Nanobody design against a Campylobacterota acylphosphatase

The target is an acylphosphatase from Campylobacterota, with the sequence: MEWYRFIIFGKVQGVFYRKFVSQAMMKKHYKGYIQNLDDGTVEVVAEVFDDDFNTFMAILNEGSPSSLVEDIQYEIIDDAEFTTDGFEIRY

The starting nanobody, numbered sequentially rather than by an antibody scheme, is: QWQLVESGGGLVQAGGSLRLSCTASGFSIINFALGWYRQTAGNEREWVAFILSDGSTIYADSVKGRFTISRDNAKNTVYLQMNSLKPEDTAVYYCAADDRKGRYDSWGQGTPVTVSS

The predicted pose of the binder on its target:
Amino acid sequence: MEWYRFIIFGKVQGVFYRKFVSQAMMKKHYKGYIQNLDDGTVEVVAEVFDDDFNTFMAILNEGSPSSLVEDIQYEIIDDAEFTTDGFEIRY
Amino acid sequence: QWQLVESGGGLVQAGGSLRLSCTASGFSIINFALGWYRQTAGNEREWVAFILSDGSTIYADSVKGRFTISRDNAKNTVYLQMNSLKPEDTAVYYCAADDRKGRYDSWGQGTPVTVSS
Repeated sequence: MEWYRFIIFGKVQGVFYRKFVSQAMMKKHYKGYIQNLDDGTVEVVAEVFDDDFNTFMAILNEGSPSSLVEDIQYEIIDDAEFTTDGFEIRY
Repeated sequence: QWQLVESGGGLVQAGGSLRLSCTASGFSIINFALGWYRQTAGNEREWVAFILSDGSTIYADSVKGRFTISRDNAKNTVYLQMNSLKPEDTAVYYCAADDRKGRYDSWGQGTPVTVSS
């Protein structure tokens, strides 16, 4: 298990991306958060287990019916930077 | 305080029509995507139709050709015109916005729609 920071590029703001992704993550009981960044991208920070990585990426790539994901960049991060009990939308 | 208030639901026979309205207060809808969801007892809310800030629309397969979403930015209102209604369209209908500070946990009471056979 690692903490990841994902940056999602594309038509991902103002298209219900955060609502669809957060609902899917909560349904899977994943921990983390999602928020819009000022540069037009979406940030997801989450606890990801090795067995779940492909499912997690599939959720991020699917997004919403109105979104278009063009690229997802990610890195492993130090979990001391944040904590959360579930999956939430942050502003 | 930002609010979305749904109205226009009711009882209608199969094959009939209803128009739902969703009026925003506390913010202007002009730069926001808006959408309709619906929920039947014991099930999760499902999306029905979205309208983006540029006016483009997308529909769930189950309602394509029967439902039309539209927006009137001057009235701060989004509409759902429901035609050729079926009993399976029976649900409580909810309005939502995709904004920077949307309150996804503050869904209102919605507007109930019952389609009788």

All structures and effects here are computational predictions, judged at the binding interface, and none is measured.

Step 1 makes the change Arg103Leu in the binder's CDR3, and the design is predicted to bind more tightly. Neither side chain holds a steady contact with the target, so the benefit may be indirect. Nearby, hydrogen bonds appear from the backbone of binder Asp99 to target Asn36, and from binder Arg100 to the backbone of target Asp38. This variant becomes the baseline, the design on which further changes are made and against which they are compared.

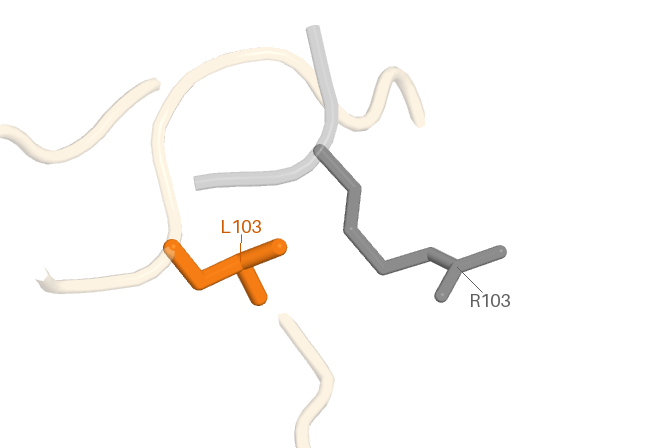
Arg103Leu, with the old binder laid onto the new pose, the old side chain gray and the new one orange; target residues, blue in close-ups, are too distant to be drawn here. Each close-up shows one of several predicted models, with close polar atoms joined by dashes; the discussion ignores those that don't recur across predictions.

Step 2 tries Asp98Tyr in CDR3, and predicted binding is far weaker. The aspartate lies against target Gly14 and Phe16, hydrogen bonds to the backbone of Val15 and Phe16, and forms a salt bridge with Arg18. With tyrosine, the binder cannot be placed reliably on the target. A small carboxylate suits backbone amides next to an arginine, and a bulky neutral ring probably cannot stand in for it. Asp98 stays.

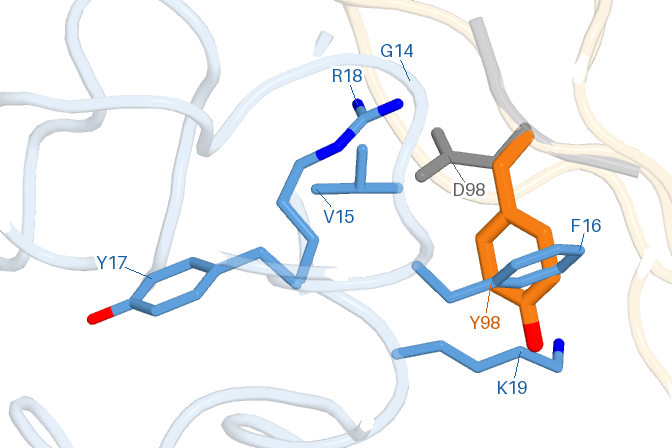
Asp98Tyr laid onto the baseline's pose, with target residues Gly14 through Lys19.

Step 3 introduces Ala33Tyr in CDR1, and the variant is expected to bind far more weakly. Alanine rests against target Phe16, whereas the tyrosine variant has no dependable binding arrangement. The likely reason is that the space beside Phe16 is too small for another aromatic ring. The change is dropped.

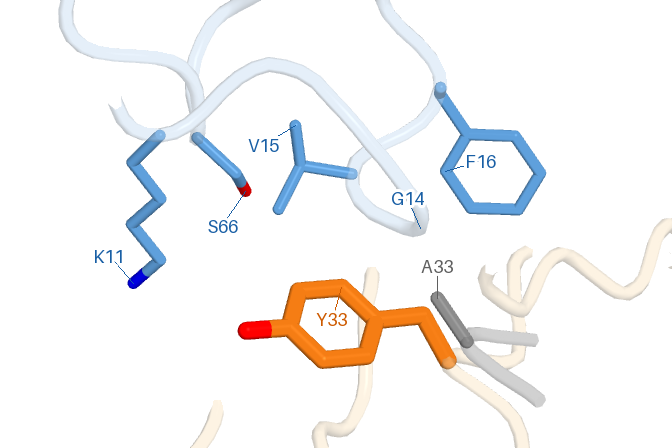
Ala33Tyr with target Lys11, Gly14, Val15, Phe16 and Ser66.

In step 4, Tyr104His in CDR3 leaves predicted binding about the same. The tyrosine touches target Tyr91, while the smaller histidine finds no lasting partner. Elsewhere, binder Tyr37 and Asp105 gain contact with target Phe20 and Lys19 respectively, and binder Leu52 loses target Ser66. The gains and losses may cancel, and the baseline keeps Tyr104.

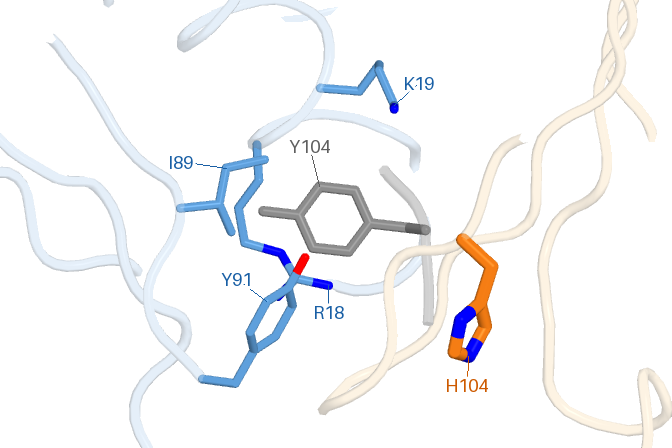
Tyr104His with target Arg18, Lys19, Ile89 and Tyr91.

Step 5 is Phe50Trp in CDR2, which is predicted to bind more weakly. Both rings sit against target Phe16, Phe20 and Pro65, and tryptophan adds a hydrogen bond to target Ser66. The contacts alone do not explain the loss, though the larger ring may fit this hydrophobic patch less comfortably. Phe50 is retained.

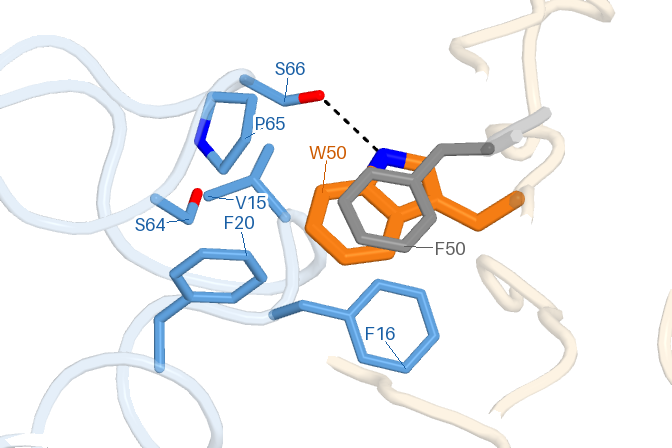
Phe50Trp among target residues including Phe16, Phe20, Pro65 and Ser66.

Step 6 makes Ala33Thr in CDR1, and modelled binding tightens. Threonine keeps the contact with target Phe16 and adds a hydrogen bond to the backbone of target Gly14. It seems small enough to fit where tyrosine does not, while offering a hydroxyl that alanine lacks. Among other shifts, binder Tyr37 meets target Phe20, binder Asp105 meets target Lys19, and binder Ile58 replaces Leu52 against target Ser66. Thr33 joins Leu103 in the baseline.

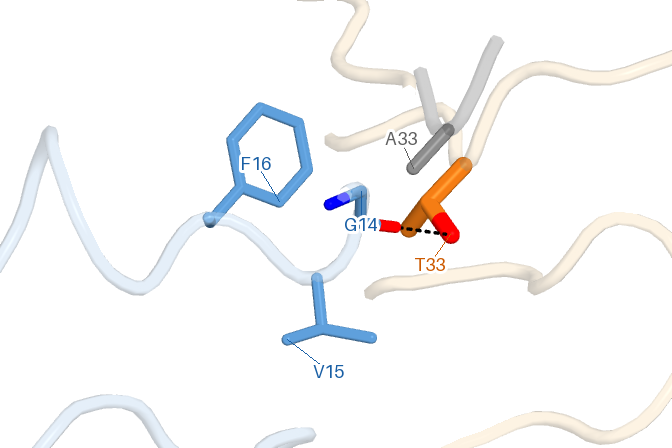
Ala33Thr beside target Gly14, Val15 and Phe16.

In step 7, Ser53Val in CDR2 makes no appreciable difference to predicted binding. Neither residue is in regular contact with the target, which probably explains why trading a polar side chain for a hydrophobic one matters so little. The baseline keeps serine.

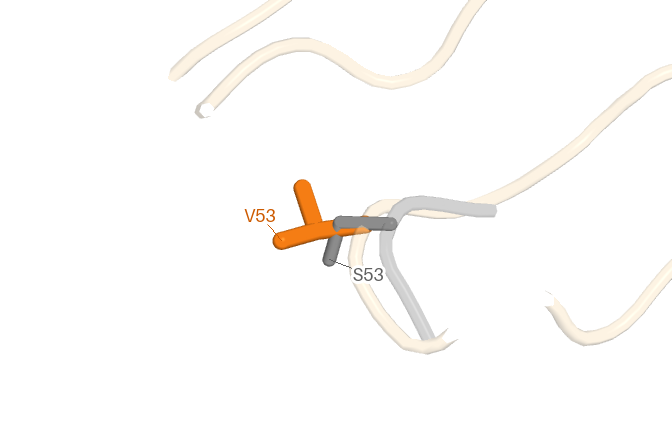
Ser53Val, with no target residue near enough to be drawn.

Step 8 tests Ala96Met in CDR3, and the design is predicted to bind more weakly. Methionine keeps alanine's contact with target Phe16 and also reaches Lys19, while binder Arg100 gains target Gln13. However, the backbones of binder Asp99 and Gly102 lose their hydrogen bonds to target Arg18, and binder Leu103 leaves target Tyr91. The longer side chain may push the loop into a less favorable shape. Ala96 stays.

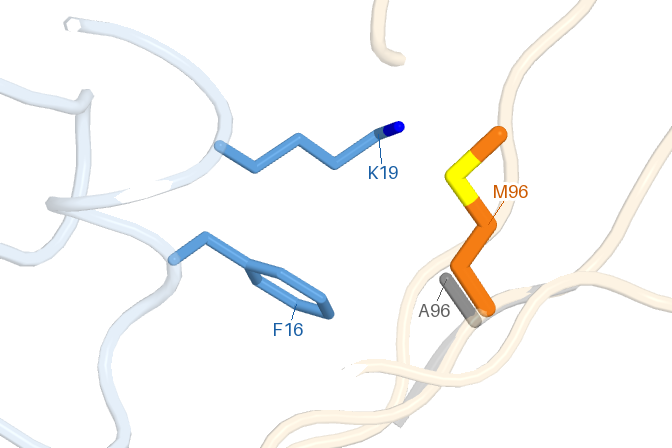
Ala96Met beside target Phe16 and Lys19.

Step 9 introduces Phe32Ala in CDR1, and the variant is predicted to bind far more tightly. Neither side chain has a steady partner on the target, and the differences appear in CDR3. Binder Arg100 now touches target Gln13 and hydrogen bonds through its backbone to target Arg18. The backbone bonds from binder Asp99 and Gly102 to Arg18 disappear, as does the contact of binder Leu103 with target Tyr91. Removing the ring may let CDR3 settle differently, although these exchanges do not account for so large a gain. Ala32 enters the baseline.

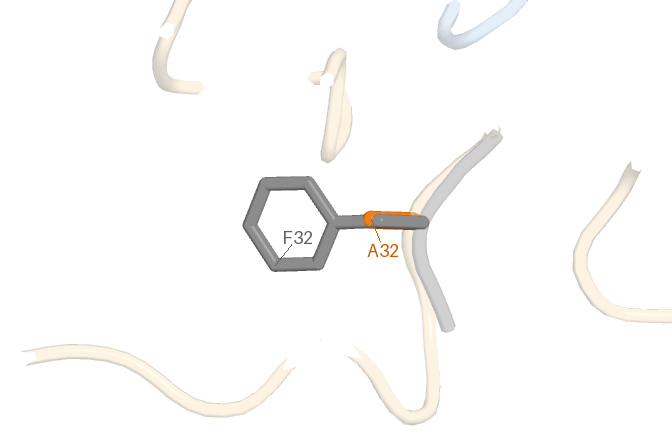
Phe32Ala, with no target residue close enough to show.

Step 10 makes Asp98Asn in CDR3, and computed binding is much weaker. Asparagine preserves the contacts with target Gly14 and Phe16 and the hydrogen bonds to the backbone of Val15 and Phe16, but cannot form the salt bridge with Arg18. The backbones of binder Arg100 and Lys101 also let go of that arginine, and Arg100 loses target Gln13. Because the two side chains are nearly the same shape, the result points to the negative charge as the important feature. The change is discarded.

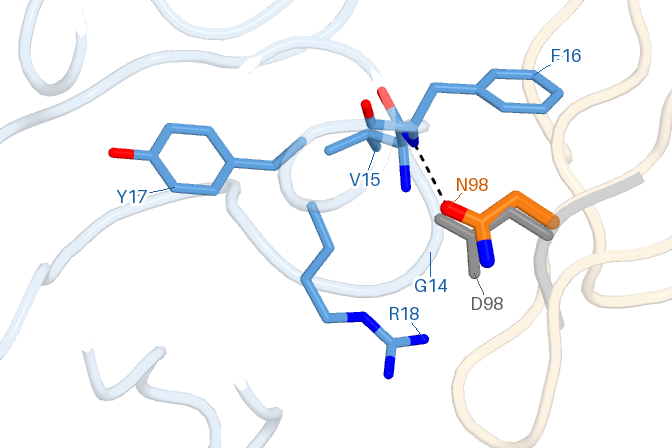
Asp98Asn with target residues Gly14 through Arg18.

With Leu103Gly in CDR3, step 11 gives a design expected to bind far more weakly. In the current baseline, the leucine nestles against target Arg18, Lys19 and Ile89, whereas glycine only grazes Arg18 and Tyr91. Arginine and lysine have long hydrocarbon stems that, together with isoleucine, can seat a hydrophobic side chain. Glycine gives up that packing and may also loosen the loop. Leu103 remains.

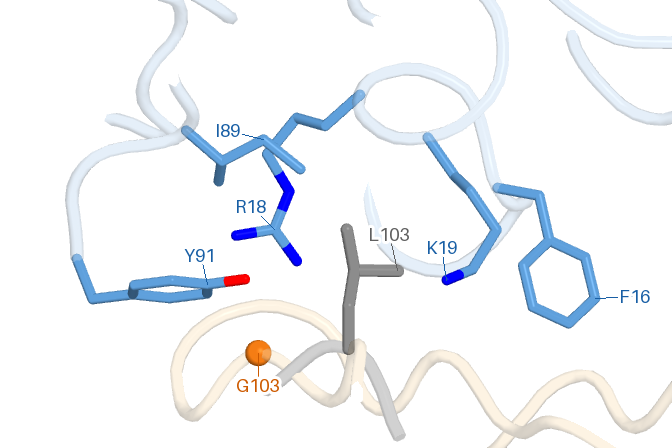
Leu103Gly with target Phe16, Arg18, Lys19, Ile89 and Tyr91.

Step 12, Leu103Arg, restores the starting residue, and predicted binding weakens sharply. Arginine contacts target Tyr91 in place of leucine's partners Arg18, Lys19 and Ile89. Its positive charge is probably unwelcome beside two basic target residues. The effect is larger than that of the opposite change in step 1, suggesting that leucine matters more now that it sits against the target. The baseline is unchanged.

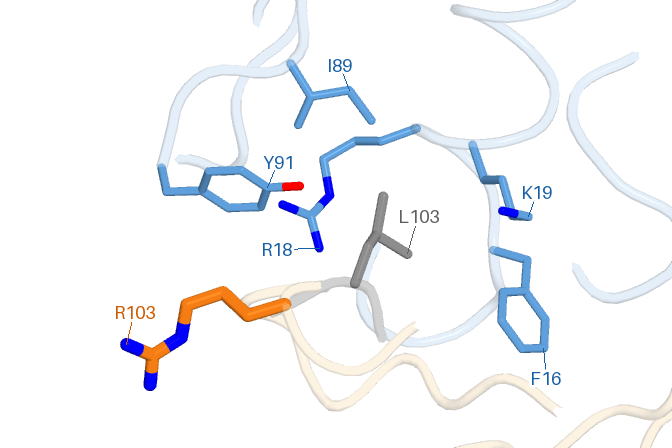
Leu103Arg alongside target Phe16, Arg18, Lys19, Ile89 and Tyr91.

Step 13 tries Asp98Ile in CDR3, and the variant is predicted to bind far more weakly. No trustworthy model of the complex emerges, so its contacts are unknown. Isoleucine's hydrocarbon side chain can neither hydrogen bond to the backbone of target Val15 and Phe16 nor pair with Arg18, which is the likely cause. Aspartate is kept.

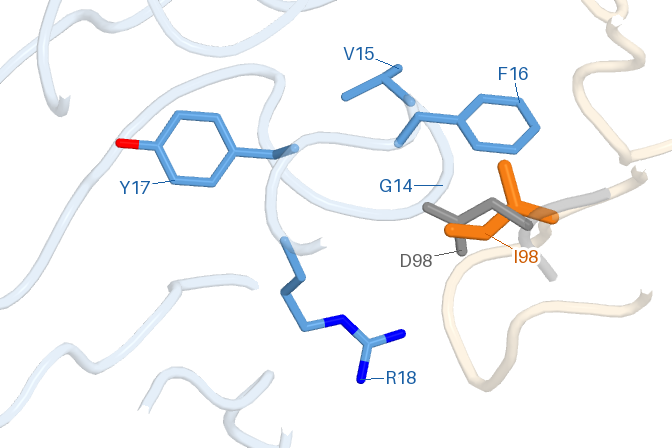
Asp98Ile with target residues Gly14 through Arg18.

In step 14, Phe50Tyr in CDR2 weakens modelled binding. Tyrosine touches the same target residues as phenylalanine, namely Phe16, Phe20 and Pro65, and binder Glu44 gains packing against target Lys27, so the contacts offer no clear explanation. One possibility is that the added hydroxyl crowds the patch without finding a hydrogen bond partner. The baseline keeps Phe50.

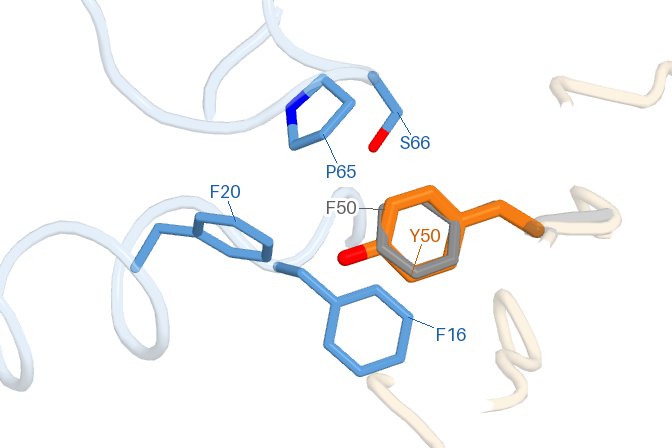
Phe50Tyr with target Phe16, Phe20, Pro65 and Ser66.

Step 15 makes Phe50His at the same position, and the design is predicted to bind about as tightly as the baseline. Histidine maintains the contacts with target Phe16, Phe20 and Pro65 and adds a hydrogen bond to Ser66. Tryptophan also makes that bond yet fares worse, so ring size seems to matter more: both larger rings carry a cost, while the smaller one is tolerated. The change is not carried forward.

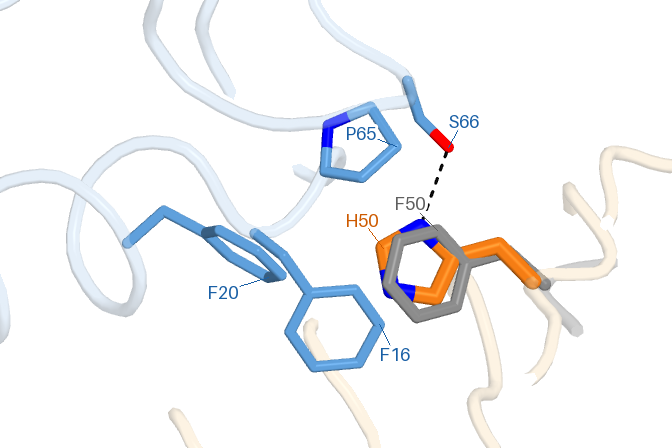
Phe50His beside target Phe16, Phe20, Pro65 and Ser66.

Step 16 introduces Ile58Val in CDR2, and expected binding is essentially unchanged. Isoleucine lies against target Pro65 and Ser66, while the shorter valine reaches only Pro65. This suggests that the contact with Ser66 contributes little. Ile58 stays.

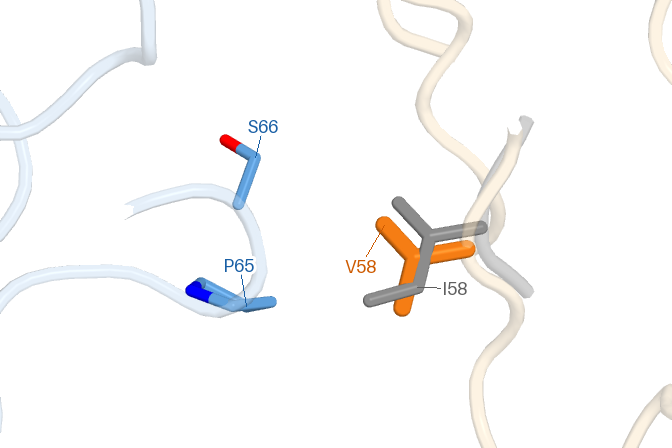
Ile58Val beside target Pro65 and Ser66.

Step 17 applies Asp98Tyr to the baseline that now carries Ala32 and Thr33, and predicted binding is again far weaker. As in step 2, the variant has no reliable position on the target. The CDR1 changes apparently cannot make up for losing the aspartate's bonds to the target backbone and Arg18. The change is rejected.

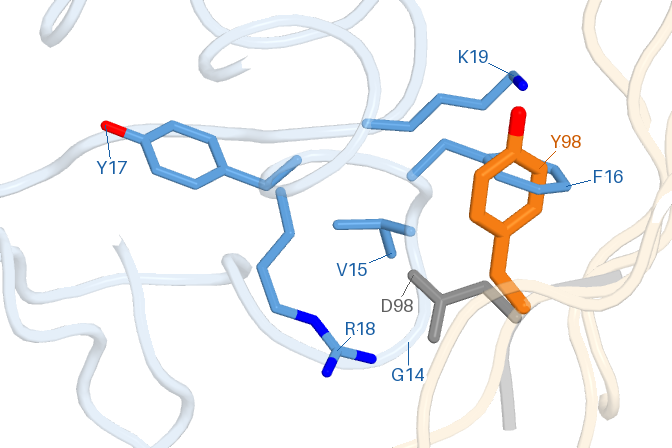
Asp98Tyr laid onto the current baseline's pose, with target residues Gly14 through Lys19.

The best design overall is the baseline from step 9, which carries Phe32Ala, Ala33Thr and Arg103Leu. It is predicted to bind far more tightly than the starting nanobody, and its interface is modelled with confidence. Its sequence is: QWQLVESGGGLVQAGGSLRLSCTASGFSIINATLGWYRQTAGNEREWVAFILSDGSTIYADSVKGRFTISRDNAKNTVYLQMNSLKPEDTAVYYCAADDRKGLYDSWGQGTPVTVSS

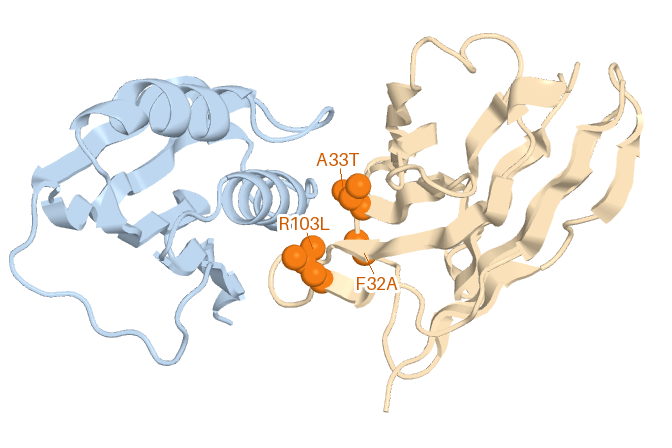
The whole final complex, with the target pale blue, the binder pale orange and the side chains that differ from the start shown as orange spheres.

Against this target, the predictions most clearly favor an aspartate at binder position 98, where it meets the backbone of the target's Gly14 to Phe16 loop and pairs with Arg18. Binder Thr33 supplies a small hydrogen bonding side chain to the same loop, and the backbones of binder Arg100 and Lys101 also hold Arg18. Binder position 103 does best with hydrophobic leucine against target Arg18, Lys19 and Ile89. Alanine is preferred to methionine at binder position 96, and strongly preferred to phenylalanine at 32, even though that position has no steady target contact.

For the target's hydrophobic patch of Phe16, Phe20 and Pro65, the predictions favor a compact ring at binder position 50, either phenylalanine or histidine, with isoleucine or valine at 58. Binder Tyr37 and Trp47 also cover this patch, and binder Glu44 and Asp105 form salt bridges with target Lys27 and Lys19 respectively, although no step tests these residues. The changes to avoid in the binder, by these predictions, are removing the charge at 98, placing glycine or arginine at 103, enlarging the ring at 50, and putting bulky side chains at 32, 33 or 96.